Substitutions in a minibinder against a Myxococcia transcriptional regulator

The target is a winged helix-turn-helix transcriptional regulator from Myxococcia.

Target sequence: MSQKLITAPPSNDQILQMATRLRVLGEPLRLRLVHQLLQGEFNVTALSVQLGTTQPNISKHLKVLQQNGIVTRRTHKSSAFYGIADRSVVTLCDTVRTGLGISA

Starting binder sequence: SEIERLRARIRAVRARMRAALRRLYGPDFEYNEEAEEEREEMEESGEEIEEMAEEGEFSEEQREKLRLLAQLARLRRRLRRLKRRLARALQ

The two are predicted to dock like this:
């Protein structure tokens, strides 16, 4: 009984949470943001230049990542800096890379 | 009048901001004055952005973009000052 509960399939709510995480990461710019933020903490200005898009576009996608617990925001010297909040994203991305046969 | 001069200066600063944004994002970039002018909190100064461009690990192309962004930050600050002066003059 208890061992089956440990290995039980996800509930409907858990499936929706998993699907949401995958949908959030299924955007090319958000994947690029995650990979850039693994290198350090950056503000919107730096990220816009590093990823070659506008500041509003960066802000929009960072908001989605933040609302889903993937990145965190902190203030330093009057500017907001972003970093990775949930390191499980690294493992997920590595798994996807391995499955696709993509080298690191 | 002071009001007319302030309005003329505001128009000139907005024209420079539009020119900088077009250089940064392309000639077809749609400029929304309210969106570009509203963000006061958490904004780097032009000086901070130039320092980032000089000290950070950026390509030459990326540094040119950062210099345009620094110019925009300075123009936004100037615009906010002018708008506050205009508001006081209209009171």
């Amino acid at each position: 009984m208890s061992q089956k509960l440990i290995t039980a399939p996800p509930s409907n709510d858990q499936i929706l949470q998993m699907a949401t995480r995958l949908r959030v990461l299924g955007e090319p710019l958000r994947l690029r943001l995650v990979h850039q933020l693994l290198q350090g903490e950056f503000n919107v200005t730096a990220l816009s230049v590093q990823l070659g898009t506008t500041q509003p576009n960066i802000s929009k996608h960072l908001k989605v990542l933040q609302q889903n617990g993937i990145v965190t925001r902190r203030t330093h010297k009057s500017s907001a800096f972003y970093g990775i909040a949930d390191r499980s994203v690294v493992t997920l991305c590595d798994t996807v890379r391995t499955g696709l046969g993509i080298s690191a | 009048s002071e009001i007319e001069r302030l309005r003329a200066r505001i128009r000139a600063v907005r024209a420079r901001m539009r020119a900088a944004l077009r250089r940064l994002y392309g000639p077809d970039f749609e400029y929304n004055e309210e969106a570009e002018e509203e963000r006061e909190e958490m904004e780097e100064s032009g000086e901070e952005i130039e320092e980032m461009a000089e000290e950070g690990e950026f390509s030459e192309e990326q540094r040119e973009k950062l210099r345009l962004l620094a110019q925009l930050a300075r123009l936004r600050r100037r615009l906010r000052r002018l708008k506050r002066r205009l508001a006081r003059a209209l009171q």

Every structure and change in binding described here is a computed prediction, not a measurement.

Step 1. Is it correct to say that the binder carrying Q62M and L66M outperforms the starting design, our first incumbent? Prediction: Incorrect; it underperforms by a wide margin. Binder Q62 and L66, a turn apart in helix 4, both rest against target V49. With methionine at both, the binder has no reliable placement on the target. Methionine is a plausible partner for valine, so the inferred problem is shape or flexibility, at either position.

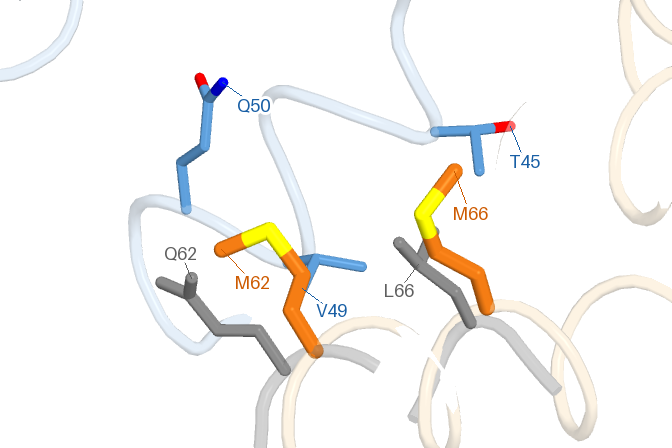
Q62M and L66M near target T45, V49 and Q50, with old side chains in gray, new ones in orange and target residues in blue. The close-ups each come from a single predicted structure, whose polar contacts are dashed; some don't hold up in repeat predictions, and the text doesn't count them.

Step 2. Would M42R, E48Q and Q62R hurt how the binder sticks to the target? Prediction: Yes, they should hurt badly. In the incumbent, the binder's loop residue M42 has no lasting contact, E48 in helix 3 grazes target K77 and S78, and Q62 meets target V49. The variant finds no dependable binding position. All three substitutions make the binder more positive, which may suit this basic target poorly, but their effects cannot be separated.

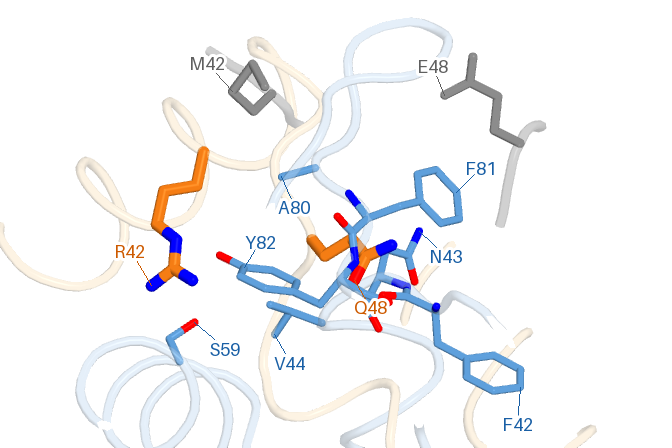
M42R and E48Q, overlaid on the earlier pose, with target residues including N43, V44, S59 and F81.

Step 3. Do R39Y and E44Q help or hurt? Prediction: They help greatly, and the variant becomes the incumbent. Binder R39 in helix 2 had no regular partner, whereas Y39 lies against target P56, as binder E38 now does too. In the binder's loop, Q44 keeps the hydrogen bonds that E44 made to target N43 and T45 but no longer leans on S79. Aromatic rings pair well with proline, making tyrosine the likelier source of the gain, though it is not tested alone.

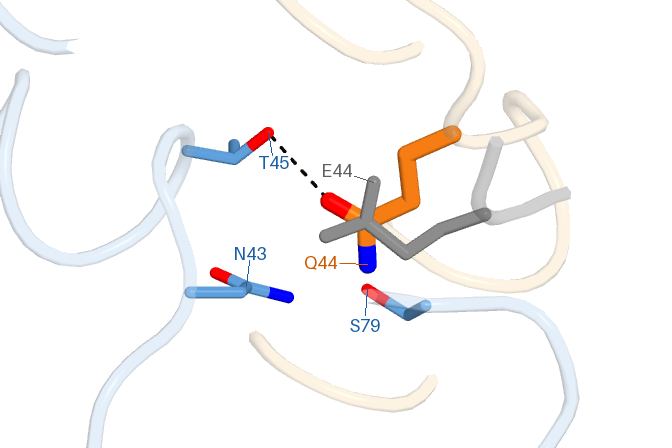
E44Q beside target N43, T45 and S79.

Step 4. Will the target be bound less tightly after Q44E and E48V? Prediction: No, more tightly, and both substitutions are carried forward. The restored binder E44 sits against target N43 and hydrogen-bonds to T45 and the backbone of V44; a carboxylate is a good acceptor for such groups. Binder V48 gives up the hydrogen bond from E48 to target S78 and only brushes K77 and S79. Binder M52 gains contact with target N43, while binder F58 loses target V49. The earlier gain evidently survives without glutamine at 44.

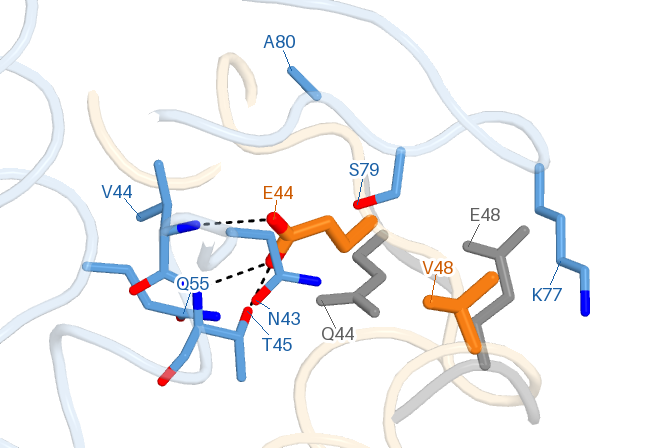
Q44E and E48V with target N43, V44, T45, K77 and S79.

Step 5. Do V48W and Q62F reduce the binder's predicted affinity? Prediction: Yes, they reduce it sharply. Binder V48 only skirts target K77 and S79, while Q62 lies against target V49. With large rings at both positions, no convincing complex forms. Crowding is a reasonable inference, but either ring could be responsible.

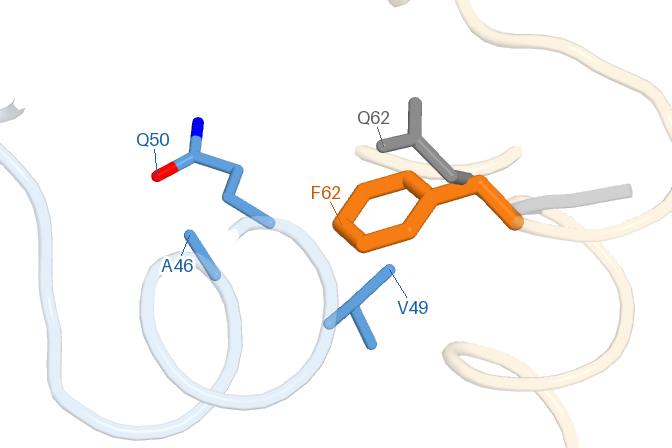
Q62F, overlaid on the earlier pose, near target A46, V49 and Q50.

Step 6. How do V48L and F58W change binding to the target? Prediction: They erode it severely. Binder V48 is at the fringe of the interface, and F58, in the loop before helix 4, covers target A46. Both substitutions keep the hydrophobic character and add size, yet the binder's placement becomes uncertain. The old contacts do not reveal which matters more.

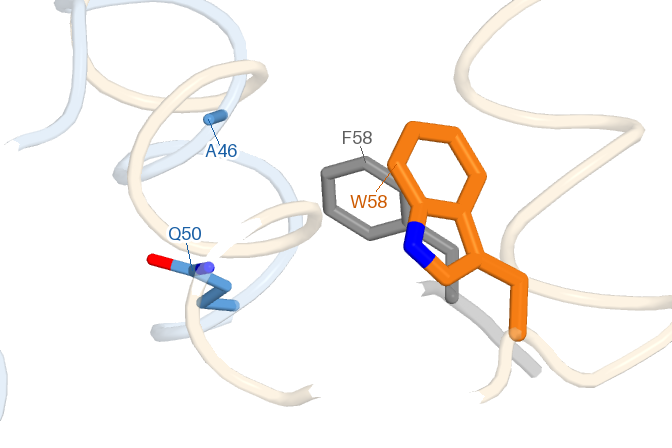
F58W, overlaid on the earlier pose, beside target A46 and Q50.

Step 7. Is it correct to say that the Y39E, R76L variant outperforms the incumbent? Prediction: Incorrect; it underperforms. Binder E39 still reaches target P56, and L76 in helix 4 drops the faint contact that R76 had with target Q55. Binder M42 loses target P56 and binder E44 loses its bond to the target V44 backbone, although binder F58 regains target V49. Glutamate may cover the proline less well than a flat ring does, but R76L could also contribute.

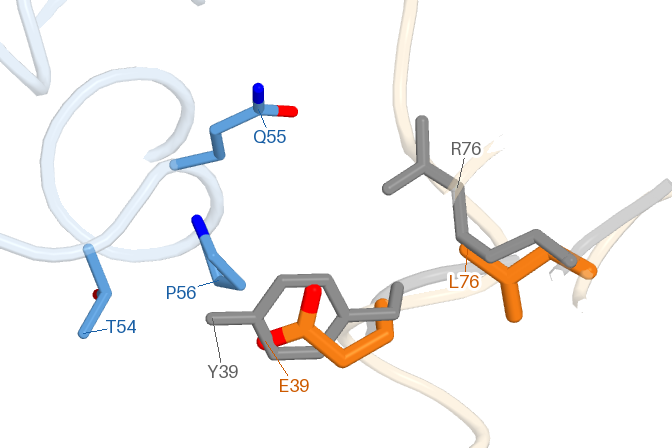
Y39E and R76L with target T54, Q55 and P56.

Step 8. Would E44D, Q62L and L69M hurt the binder's hold on the target? Prediction: Yes, they are expected to hurt a great deal. Binder E44 hydrogen-bonds to target V44 and T45, Q62 meets target V49, and L69 in helix 4 lightly touches target T45, S48, V49 and Q55. The variant has no trustworthy pose. Aspartate keeps the charge but is one carbon shorter and may not reach those partners; the helix 4 changes are also suspects.

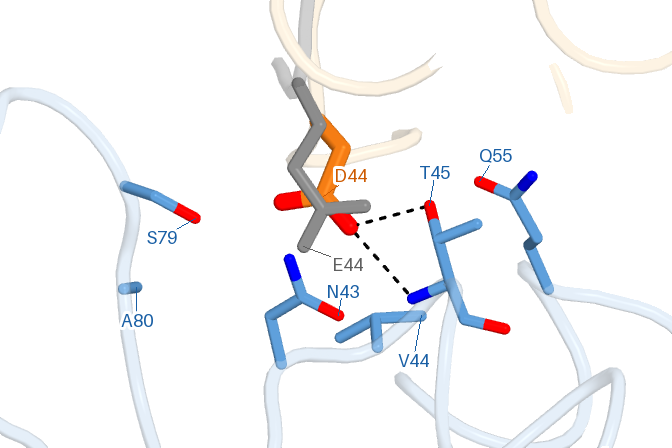
E44D among target N43, V44, T45 and S79.

Step 9. Do Q62S and L69N help or hurt? Prediction: They hurt considerably. Binder Q62 and L69 border target V49, the former closely and the latter loosely, and after the change the binder does not settle anywhere convincingly. Serine and asparagine offer little nonpolar surface and favor helices less than the residues they replace, so both the contact and helix 4 itself may suffer.

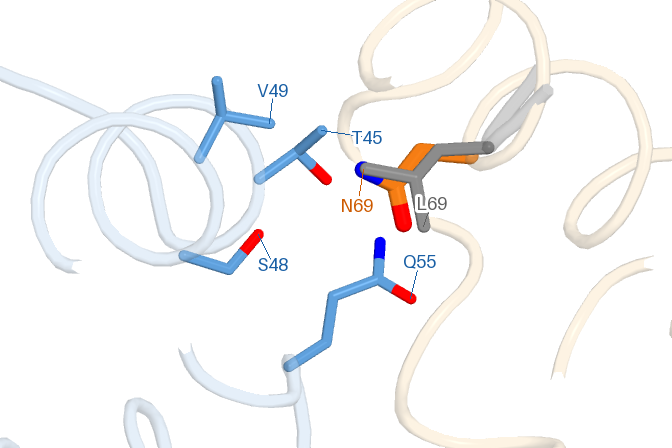
L69N, overlaid on the earlier pose, near target T45, S48, V49 and Q55.

Step 10. Will the target be bound less tightly after Q62M and L66M are made in the present incumbent? Prediction: Yes, much less tightly. As in step 1, replacing these binder neighbors of target V49 leaves no reliable pose. The Y39 and V48 acquired since then do not compensate, suggesting that the helix 4 contact matters in its own right.

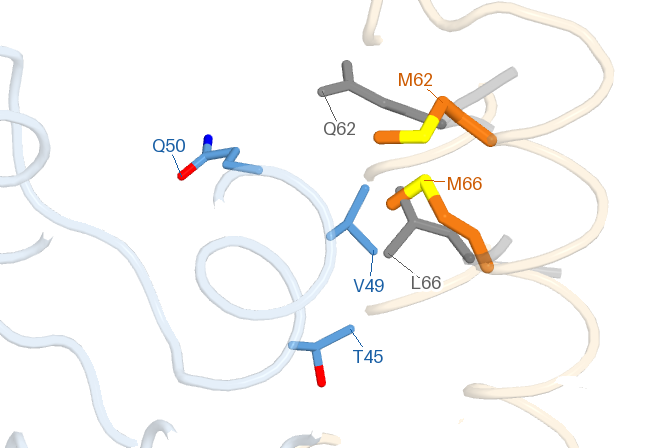
Q62M and L66M beside target T45, V49 and Q50.

Step 11. Do Y25F and L66K reduce the binder's predicted affinity? Prediction: Yes, by a large amount. Binder Y25 in helix 1 rests on target T54, and L66 on target V49; the variant cannot be placed with confidence. Y25F removes only a hydroxyl, while L66K puts a charge beside a nonpolar side chain. Lysine seems the more disruptive change, though the pair does not prove it.

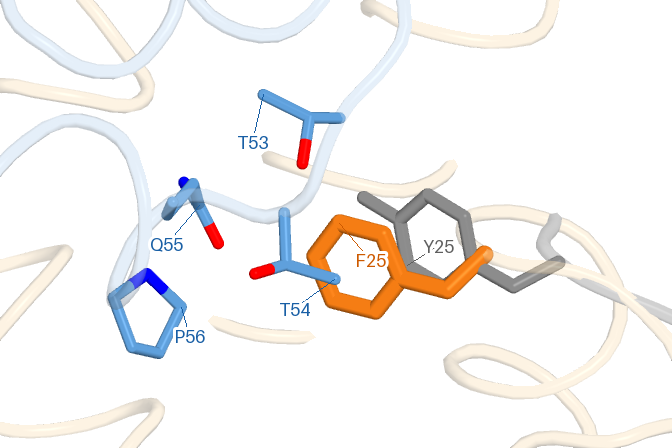
Y25F, overlaid on the earlier pose, with target T53, T54, Q55 and P56.

Step 12. How do Y39I, F58W and K65L change binding? Prediction: They erode it heavily. Binder I39 keeps target P56, W58 extends from target A46 to V49 and Q50, and L65 in helix 4 closes on V49, which K65 only grazed. But the pose shifts. Binder Y25 leaves target T54 to hydrogen-bond with the V49 backbone, binder F29 and E36 pick up target G52 and T54 respectively, and binder E38 and M42 lose target P56. The new contacts appear to come at the expense of a better overall fit.

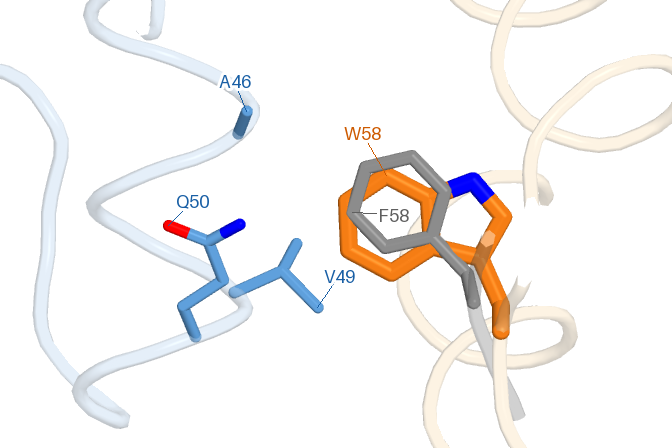
F58W against target A46, V49 and Q50.

Step 13. Is it correct to say that the Y39L, M52R, L66F variant outperforms the incumbent? Prediction: Incorrect; it falls far short. Binder Y39 covers target P56, M52 in helix 3 lies across target N43, T45 and A46, and L66 meets target V49. No dependable complex remains. Losing a ring, introducing a charge and adding bulk each disturb a different patch, and any could account for the result.

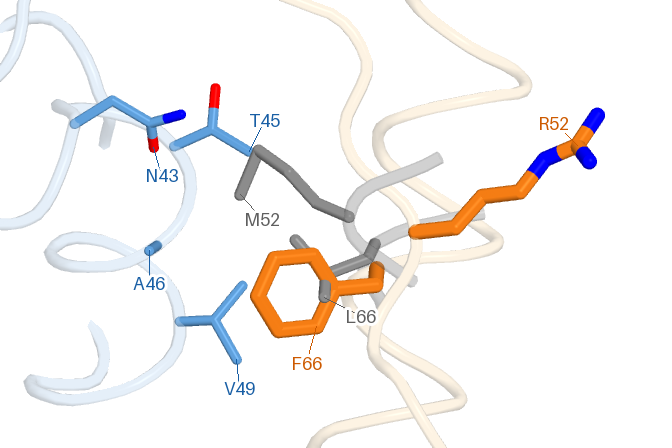
L66F and M52R with target N43, T45, A46 and V49.

Step 14. Would A20L, F58Y and L72V hurt how the binder sticks? Prediction: No, they should help, and this variant becomes the incumbent. Binder position 20 in helix 1 has no lasting target contact before or after. Binder Y58 touches target A46 more lightly than F58 did, and V72 in helix 4 loses the slight contact of L72 with target Q55. These contacts do not explain the gain; better packing within the binder is one possibility.

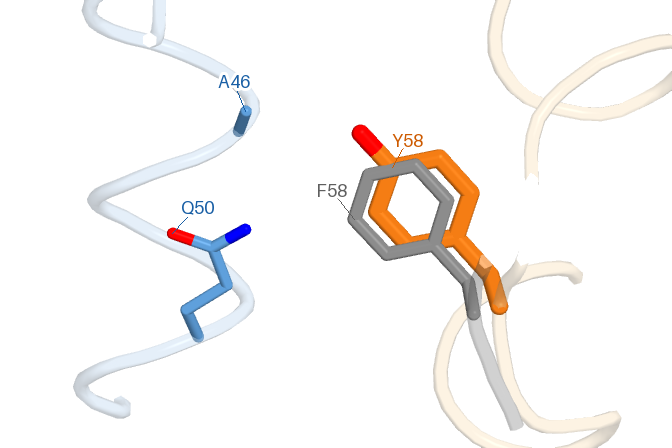
F58Y near target A46 and Q50.

Step 15. Do M42I and R76F help or hurt? Prediction: They hurt. In the incumbent, binder M42 spans target Q55, P56 and S59, whereas I42 keeps only Q55. Binder position 76 stays clear of the target with either residue, and binder E44 adds close contact with target T45. The shorter, branched isoleucine probably lacks methionine's reach, although an indirect effect of F76 cannot be excluded.

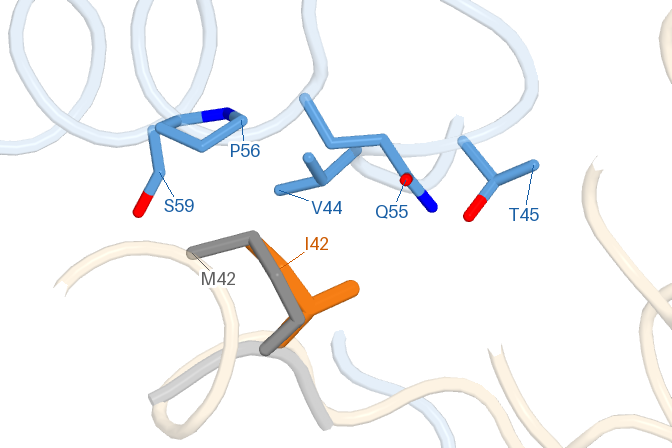
M42I beside target Q55, P56 and S59.

Step 16. Will the target be bound less tightly after Y39E, V48E and G56P? Prediction: Yes, far less tightly. Binder E39 merely brushes target Q55 and P56, E48 remains marginal near target K77, S78 and S79, and binder loop position 56 still makes no regular contact. Binder M42 loses target P56 and binder E44 loses a hydrogen bond to target S79, while binder Y25 and L69 gain contacts with target Q55. As in step 7, poorer coverage of the target's proline may be responsible, and replacing the binder's glycine with proline could also strain its loop.

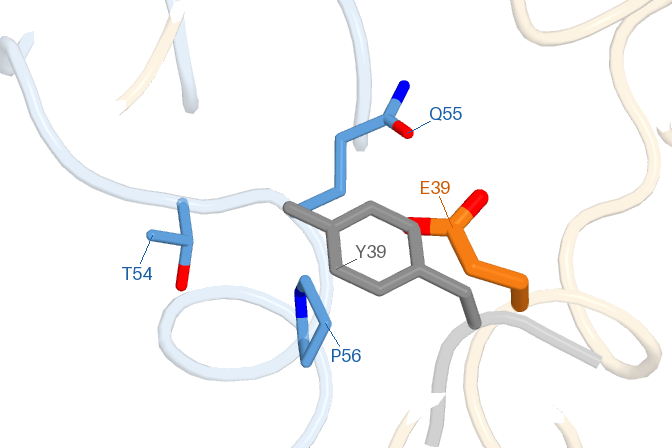
Y39E near target T54, Q55 and P56.

Step 17. Do M52F and K65E reduce the binder's predicted affinity? Prediction: Yes, drastically. Binder M52 fits along target N43, T45 and A46, and K65 just reaches target V49. The variant has no credible pose. A rigid ring may not follow that surface as methionine can, a problem the bulky arginine of step 13 could share, but the charge reversal at 65 may matter too.

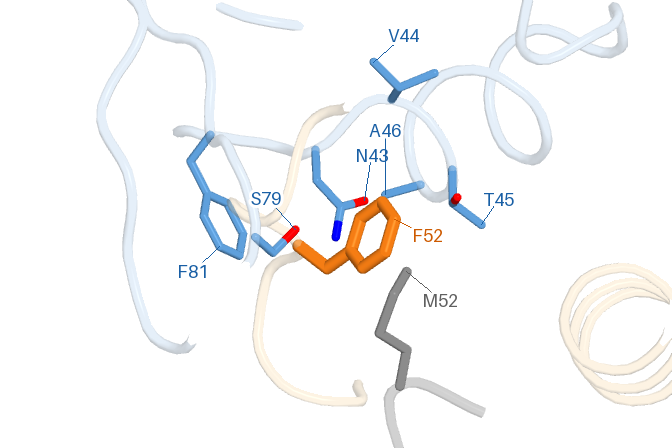
M52F, overlaid on the earlier pose, with target residues including N43, T45 and A46.

Step 18. How do E38D and L66M change binding? Prediction: They erode it substantially. Binder D38 in helix 2 still touches target P56, M66 still touches target V49, and binder E44 even gains a hydrogen bond to target N43. The contacts give no explanation for the loss. L66M also features in steps 1 and 10, which hints that leucine's shape matters, but it always has company.

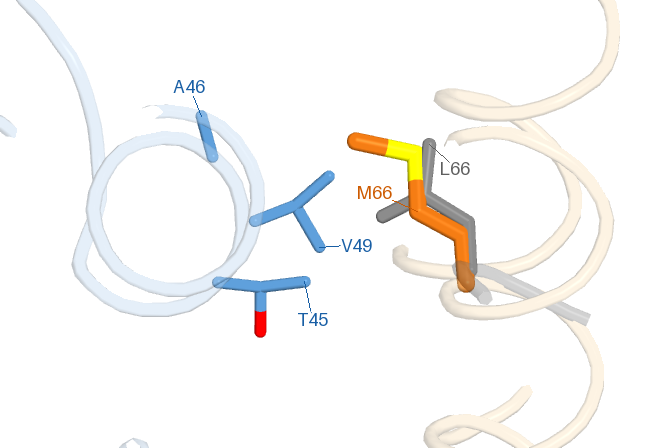
L66M beside target T45, A46 and V49.

Step 19. Is it correct to say that the E43M, Y58F, L66T variant outperforms the incumbent? Prediction: Incorrect; it does much worse. The binder's loop residue E43 forms a salt bridge with target R73, Y58 skims target A46, and L66 rests on target V49. The variant lacks a reliable placement. Methionine cannot make the salt bridge, and threonine is smaller and more polar than leucine. Both are likelier causes than F58, which earlier incumbents carried.

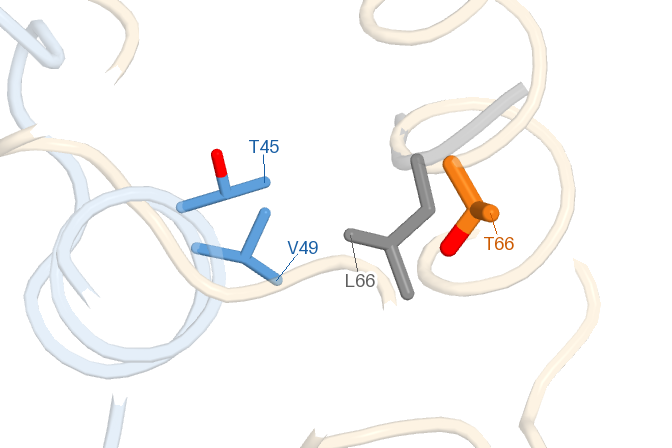
L66T, overlaid on the earlier pose, near target T45 and V49.

The best design is the incumbent from step 14, which differs from the start by A20L, R39Y, E48V, F58Y and L72V. It is predicted to bind far better than the start, with a confidently modelled interface.

Final binder sequence: SEIERLRARIRAVRARMRALLRRLYGPDFEYNEEAEEEYEEMEESGEVIEEMAEEGEYSEEQREKLRLLAQVARLRRRLRRLKRRLARALQ

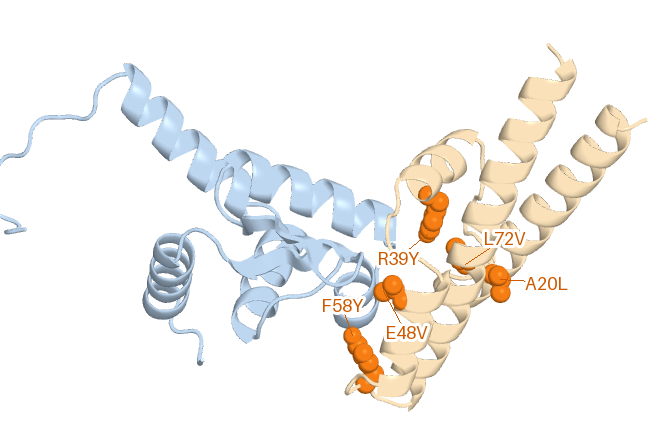
The final complex, with the target in pale blue, the binder in pale orange and side chains that differ from the start as orange spheres.

What does this target want from a binder? Since substitutions always come in groups, the preferences at single positions are inferences. Around target Q55, P56 and S59, the predictions favor an aromatic ring at binder 39 and a long, flexible methionine at 42, with binder E38 alongside and Y25 on target T54. In the binder's loop they favor glutamate at 43, to pair with target R73, and a full-length hydrogen-bond acceptor at 44, for target T45, S79 and the V44 backbone. Glutamine also serves at 44, but the best design has glutamate.

Over target N43, T45 and A46, the predictions favor the nonpolar, nonaromatic binder I49 and M52, with a small valine at 48 and tyrosine or phenylalanine at 58 on the edges. Against target V49 they favor keeping binder Q62 and L66: every variant that changes either is predicted to bind far worse. They argue against glutamate at binder 39, aspartate at 44, tryptophan at 48 or 58, and bulk or charge at 52, as well as extra hydrophobic contact that moves the binder off target P56.